Target, the molybdopterin synthase sulfur carrier subunit from Rhabditina: MATPVEIRVRFFGKARELMACEETRATIPNTMSYQELKNLIFHELYIDLESIESACILAVDHTYLSDHSTVSLRPYSEVAIIPPLSGG

Starting antibody Fv: VH: EVQLVQSGPEVKKPGASIKVSCRASGYTSTSRSMTWVRQAPGQGLEWMGWILPSFGLTNSAQKFQGRVTMTTDTSTSTAYMEVRSLRSDDTAVYYCARRDSSKESSSPFQYWGQGTLVTVSS VL: DIVMTQSPLSLPVTLGQPASISCRSSRGSLSSDVISNLNWFQQRPGQSPRRLIHNVLPDRSGVPDRFSGSGSRTDFTLKISRVEAEDVGVYYCMQTFLELITFGQGTKVEIK

Folding the sequences together gives this model.
Amino acid sequence: MATPVEIRVRFFGKARELMACEETRATIPNTMSYQELKNLIFHELYIDLESIESACILAVDHTYLSDHSTVSLRPYSEVAIIPPLSGG
Amino acid sequence: EVQLVQSGPEVKKPGASIKVSCRASGYTSTSRSMTWVRQAPGQGLEWMGWILPSFGLTNSAQKFQGRVTMTTDTSTSTAYMEVRSLRSDDTAVYYCARRDSSKESSSPFQYWGQGTLVTVSS
Amino acid sequence: DIVMTQSPLSLPVTLGQPASISCRSSRGSLSSDVISNLNWFQQRPGQSPRRLIHNVLPDRSGVPDRFSGSGSRTDFTLKISRVEAEDVGVYYCMQTFLELITFGQGTKVEIK
């Protein structure tokens, strides 16, 4: 059973532009699958980012997540939403 | 194809509570946020809050913090919104709304319930 | 907090003529791509709100082509190219900032 924790959410690049915000806080379950986190971020909490979901990488505490990861969050965890660099 | 069906109208006295239900039916979908909006007679739309059905996470407009509770029953695809300590200025039509469950497009407030009139009078 | 300001609040219109409703967001934006997060709703008398415009583009599910959205950053416009009798009602803009949802005050459209 997952317990809610307050975390920091950081938006980079295009995500920052779409959200008009560099950082916010959210209270979310402390344990979930990677797909559950993606759904929560792109389809429930920050729906303005849905258009860039397929291009974004998520990181927790500076560690990139993989498709089969179980996400474990602590108070002070940072969830970063990282779109691809503009290559021009 | 998604329908949101709300509970019927109610009349309440000041100080009472009201719990409005919103049942989703139609196409089977992953859980999306259910949003609650109200509209006092002759007034505009006012956002009350939302609940994430899959996790029970909620957020409410500051005006309602402390007196609104939102819950969900995922087994029946039903969301509930309760307002406590009702006042006469809580008289309004209460709406639930959610996003399209389709993967092709995801957007806020594509599907709305029919509204639930709650009248608060002594 | 975001404040959405609509003008006009009351809009008497003539059938067959164009109509235009403005919405201004107090939300700052880092990108001209803000268009992607502003929506327009129509509420006909006695009915639930209905989405007309999703992220400034017409909603494809049954919305007539005469409705169009435009704008960027903080200034947005809903246009009706030729008003029909069924367009009577109140129109709301709406924007999401982070997890907060804000509606404009509404614009009541009535036939002259």

The site is largely helical, with target R16 to M19 on one side and residues from E36 to E50 on the other, joined by strand residues such as F11, T24 and P29. It mixes nonpolar side chains, including L40, L45 and I47, with acidic ones, including E44, D48 and E50. Numbering is sequential along each chain. All structures and binding outcomes here come from computation, not measurement. Each candidate modifies the running best, initially the starting design, and is compared with it.

Candidate 1 carries light-chain G28I, S31G and E99Y. G28 grazes target A20, S31 rests against target E17, and E99, in CDR-L3, lies against target L45. The combination is computed to be strongly unfavorable. No reliable pose emerges, so contacts cannot explain the loss.

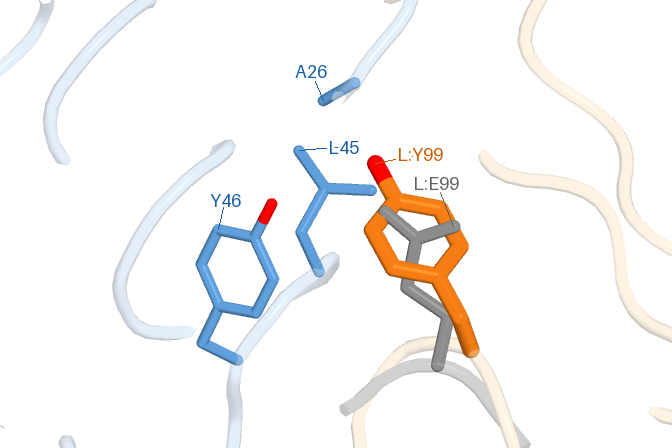
Light-chain E99Y is overlaid on the earlier pose near target A26, L45 and Y46, with the old side chain gray, the new one orange and the target blue. In every panel, a dashed line is a polar contact in that particular model; the discussion ignores those that don't recur across predictions.

Candidate 2 pairs E99Y with light-chain S29Q, at a CDR-L1 serine that brushes target A20. It scores far below the running best, again without a dependable pose. The shared tyrosine may be too bulky beside target L45, though it is never tested alone.

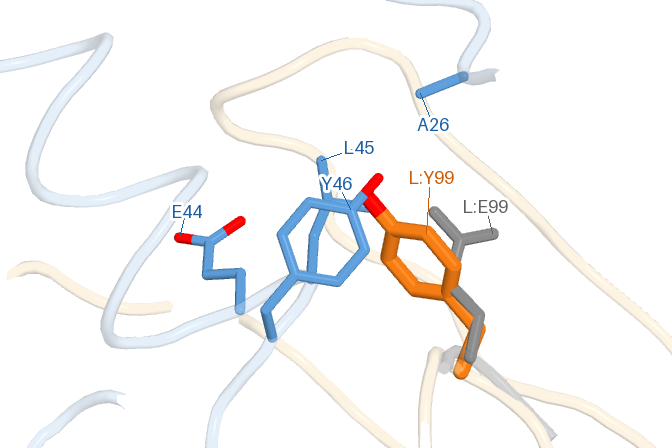
Light-chain E99Y is overlaid on the earlier pose near target E44, L45 and Y46.

Candidate 3 makes light-chain G28S and F97M, where both original residues meet target A20, the phenylalanine more fully. These replacements are expected to hurt greatly. The complex is too uncertain to show whether losing the ring is responsible.

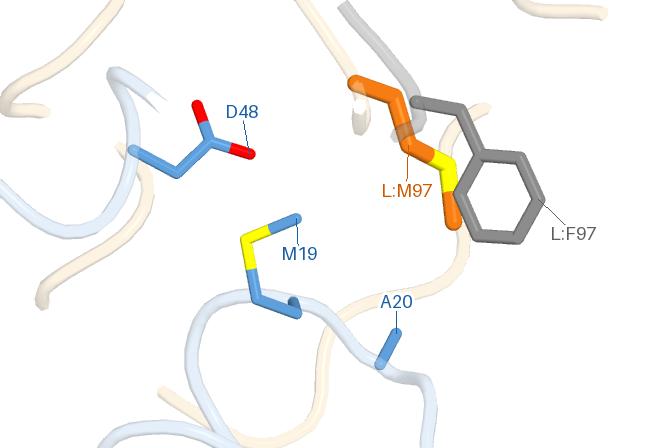
Light-chain F97M is shown with target M19, A20 and D48.

Candidate 4 changes CDR-L1 with light-chain R27L and S31Y. R27 skims target M19 and A20, while S31 contacts target E17. The pair is predicted to diminish binding sharply, and no trustworthy arrangement is available to explain why.

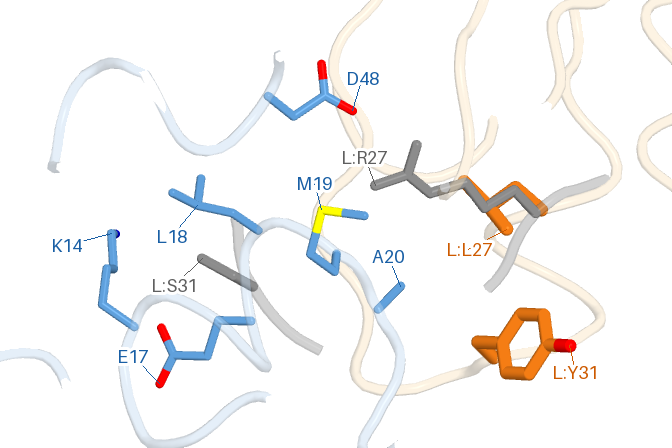
Light-chain S31Y and R27L are overlaid on the earlier pose near target E17, M19 and A20.

Candidate 5 combines heavy-chain R99Y with light-chain S31Y and D33K. R99, in CDR-H3, hydrogen-bonds to the backbone of target H43 and leans on I47; light-chain D33 just reaches target K14. The result scores far below the running best, with its placement unresolved. Removing a positive charge near an acidic helix could contribute.

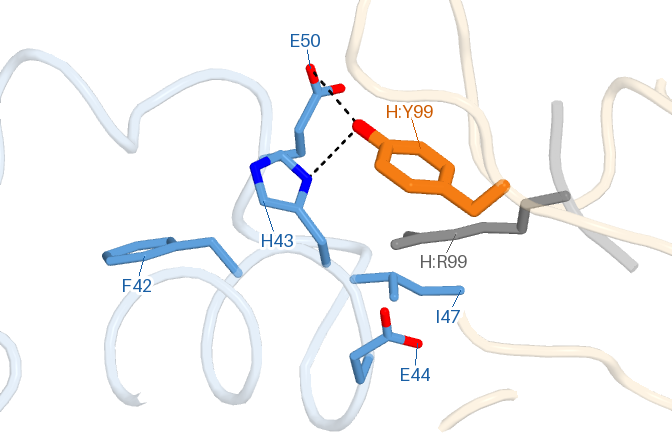
Heavy-chain R99Y is shown with target H43, E44, I47 and E50.

Candidate 6 introduces heavy-chain L52I with light-chain S31D and D33N. L52, in CDR-H2, sits against target E44 and L45, and the light-chain residues border target E17 and K14. This set is computed to be highly unfavorable and yields no interpretable interface.

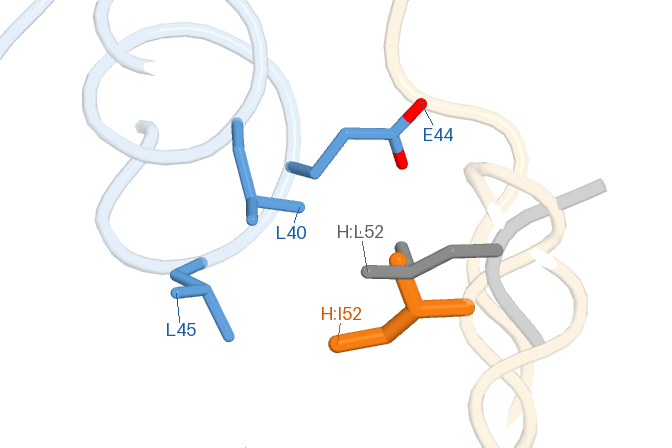
Heavy-chain L52I is shown with target L40, E44 and L45.

Candidate 7 revisits two of those positions with heavy-chain L52W and light-chain D33E. A large drop in binding is predicted. Tryptophan might crowd target E44 and L45, but no credible pose supports that inference.

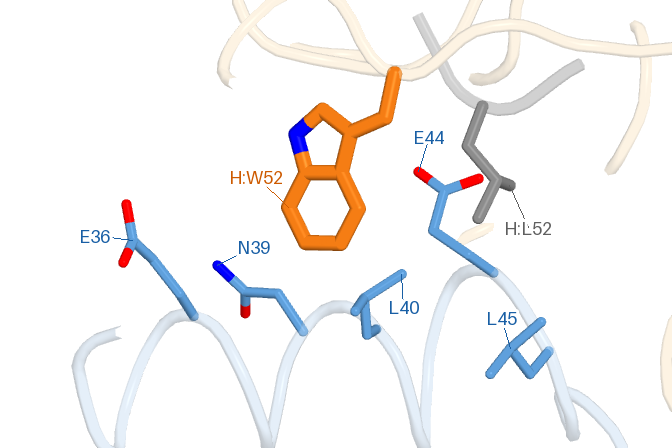
Heavy-chain L52W is shown with target L40, E44 and L45.

Candidate 8 joins heavy-chain L52P to light-chain T96S and L98M. In CDR-L3, T96 grazes target D48 and L98 nestles against target C21 and T24. The replacements are expected to hurt badly, with no settled pose to identify a cause. The starting design remains the running best.

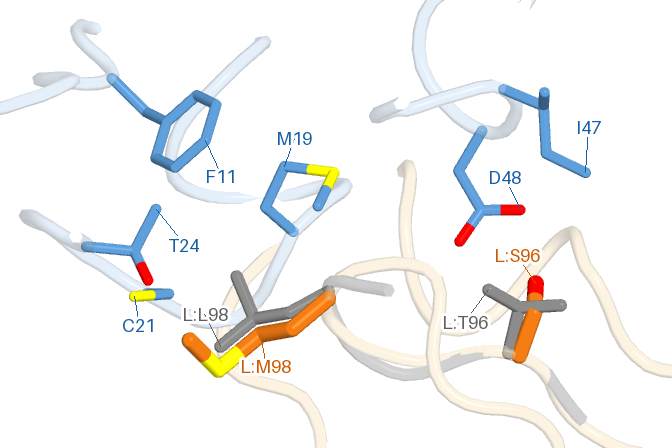
Light-chain L98M and T96S are overlaid on the earlier pose near target C21, T24 and D48.

Candidate 9 makes heavy-chain S106G and light-chain E99Q. The CDR-H3 serine touches and hydrogen-bonds to target E50, and the glutamate lies against target L45. The pair is predicted to boost binding and is carried forward. Glycine bonds to E50 through its backbone, and glutamine preserves the L45 contact. Heavy-chain S33 gains hydrogen bonding to target E44 and light-chain R27 forms a salt bridge with target D48, while heavy-chain R99 leaves target I47. Removing a negative charge at an acidic site plausibly helps, although neither replacement is isolated.

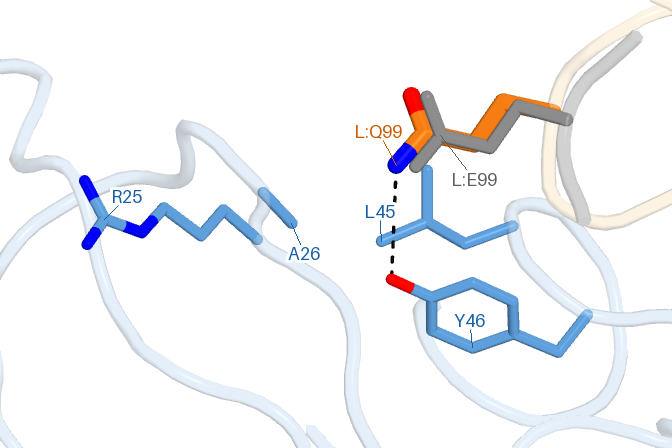
Light-chain E99Q is shown with target A26, L45 and Y46.

Candidate 10 adds heavy-chain F55Y and light-chain S31D and F97K. F55, in CDR-H2, covers target P29 and E36; S31 now has no persistent contact, and F97 brushes target M19. It scores below the running best. The tyrosine contacts target P29 and L40 and hydrogen-bonds to N39, but neither new light-chain residue engages steadily. The heavy-chain S33 side-chain bond to target E44 disappears, as do links from light-chain R27 and N37 to target D48. These losses may outweigh the gain.

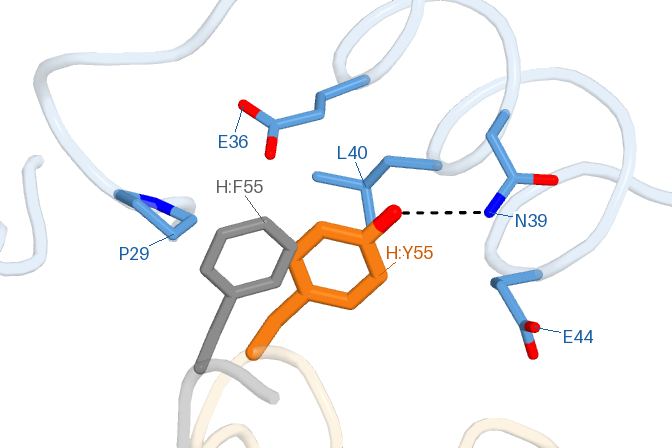
Heavy-chain F55Y is shown with target P29, E36, N39 and L40.

Candidate 11 combines heavy-chain F55Y with heavy-chain R32G and D100S. R32, in CDR-H1, forms a salt bridge with target E44, while D100 has no stable target contact. The combination is computed to be favorable and becomes the running best. Y55 lies across target P29, E36 and L40, hydrogen-bonding to N39 and the backbones of E36 and L40. G32 and S100 make no lasting contact, and heavy-chain S33 releases target E44, but heavy-chain R99 takes over the salt bridge. Heavy-chain L57 gains target L40, and light-chain F97 settles against target M19. Tyrosine seems suited to this partly polar patch, adding a hydroxyl while keeping the ring, though candidate 10 shows that it does not ensure improvement.

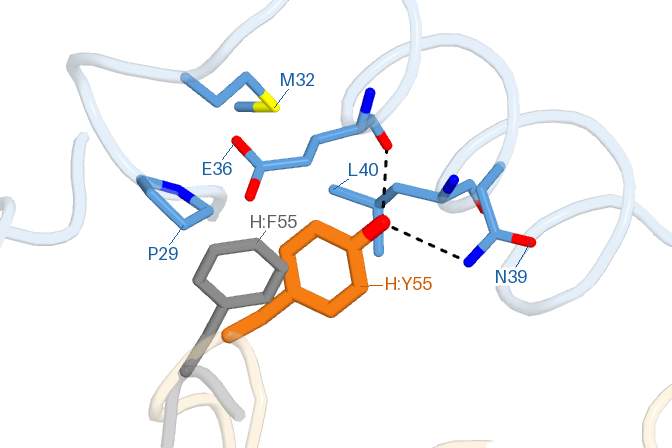
Heavy-chain F55Y is shown with target P29, M32, E36, N39 and L40.

Candidate 12 carries light-chain N37F, N55R and Q99L. N37 lightly contacts target D48, N55 has no steady partner, and Q99 touches target L45 and hydrogen-bonds to Y46. The changes are expected to hurt. F37 meets D48 and L99 meets L45 and Y46, but neither side chain can hydrogen-bond, which may explain the decline. R55 stays unengaged. Light-chain L98 gains target C21, while heavy-chain R99 loses its salt bridge and light-chain T96 and F97 lose target I47 and M19, respectively.

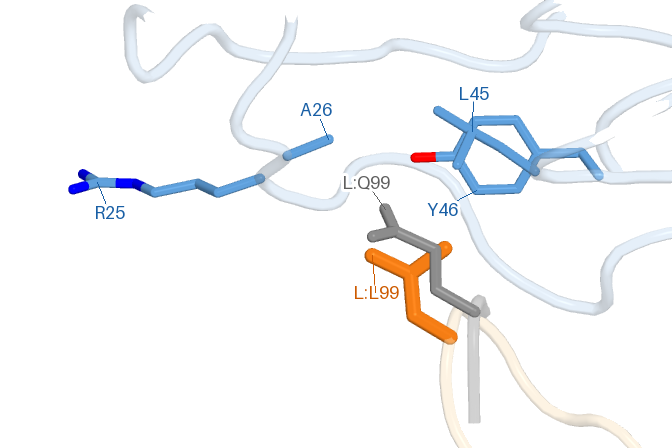
Light-chain Q99L is shown with target A26, L45 and Y46.

Candidate 13 applies heavy-chain L52I and light-chain S31D, where leucine rests against target E44 and serine grazes target E17. It scores above the running best, and both replacements are kept. Their own contacts are unchanged. Elsewhere, hydrogen bonds form from heavy-chain S33 to target E44, heavy-chain S101 to target E50 and light-chain T96 to target D48. The salt bridges of heavy-chain R99 and light-chain R27 vanish, along with the light-chain F97 contact to target M19. Any benefit therefore appears indirect. Both replacements also occur in candidate 6, so their value seems to depend on the surrounding sequence.

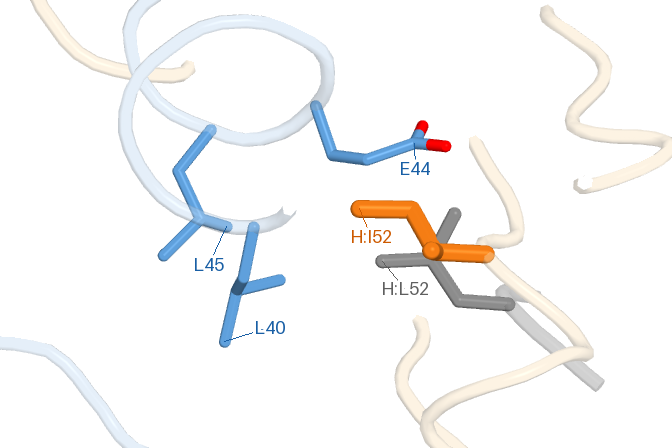
Heavy-chain L52I is shown with target L40, E44 and L45.

Candidate 14 introduces heavy-chain S54K and light-chain F97K. S54 has no consistent contact, and F97 now lies against target C21. The pair is predicted to diminish binding substantially. K54 forms a salt bridge with target E36, but K97 finds no steady partner, and hydrogen bonds from heavy-chain Y55 to target N39 and heavy-chain S101 to target E50 are lost. Together with candidate 10, this suggests that lysine is a poor substitute for the ring beside the nonpolar target M19 to C21 stretch.

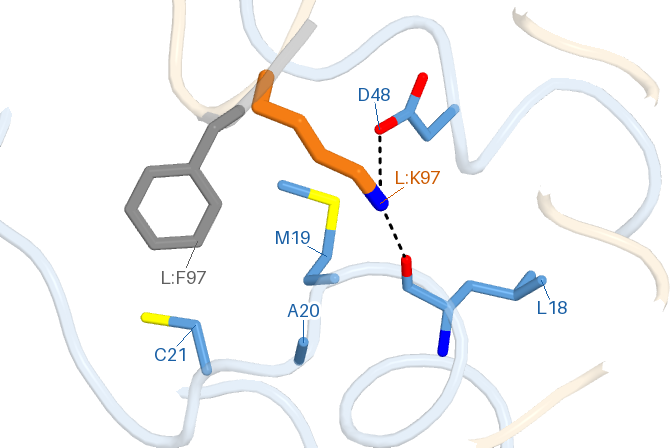
Light-chain F97K is shown with target M19, A20 and C21.

Candidate 15 makes heavy-chain S101A and F109I with light-chain G28S. S101 hydrogen-bonds to target H43 and E50, F109 rests on target I47, and G28 brushes target A20. It scores about level with the running best, which is retained. None of the new residues holds a steady contact. Heavy-chain R99 trades its bond to the target E44 backbone for one to the H43 backbone and a salt bridge with E50, and heavy-chain K103 reaches target H43, possibly compensating.

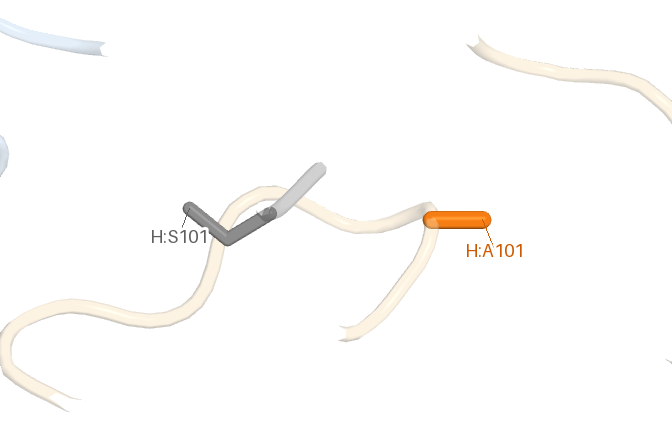
Heavy-chain S101A is shown with the old binder overlaid on the new pose and no target residue near enough to draw.

Candidate 13 is the overall best, carrying heavy-chain R32G, L52I, F55Y, D100S and S106G with light-chain S31D and E99Q. It scores far above the starting design, and its predicted interface is of moderate confidence.

Final sequence: VH: EVQLVQSGPEVKKPGASIKVSCRASGYTSTSGSMTWVRQAPGQGLEWMGWIIPSYGLTNSAQKFQGRVTMTTDTSTSTAYMEVRSLRSDDTAVYYCARRSSSKESGSPFQYWGQGTLVTVSS VL: DIVMTQSPLSLPVTLGQPASISCRSSRGSLDSDVISNLNWFQQRPGQSPRRLIHNVLPDRSGVPDRFSGSGSRTDFTLKISRVEAEDVGVYYCMQTFLQLITFGQGTKVEIK

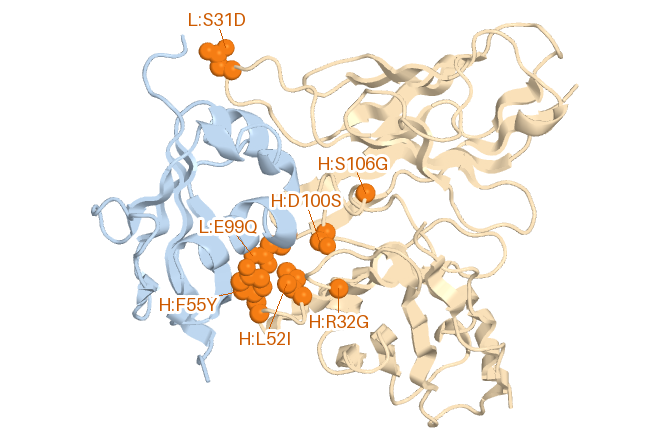
The final complex shows the target in pale blue, the binder in pale orange and side chains that differ from the start as orange spheres.

The predictions favor nonpolar coverage combined with hydrogen bonds to the target's acidic residues. In the heavy chain, this means tyrosine at 55 over target P29, E36, N39 and L40, supported by L57 against target I28, P29 and L40, with W50 on target L45 and I52 beside target E44. Heavy-chain S33 and R99 supply donors to target E44, S101 bonds to target H43 and E50, and P108 and F109 cover target I47, although S101 and F109 appear replaceable.

In the light chain, the predictions favor hydrophobic L30, F97 and L98 around target M19 to C21, polar N37 and T96 at target D48, and neutral glutamine at 99 beside target L45 and Y46. They disfavor combinations that replace light-chain F97, put tyrosine at light-chain 31 or 99, remove the polar groups at light-chain 37 and 99, or place tryptophan or proline at heavy-chain 52. Because every candidate changes several residues, these preferences remain inferences.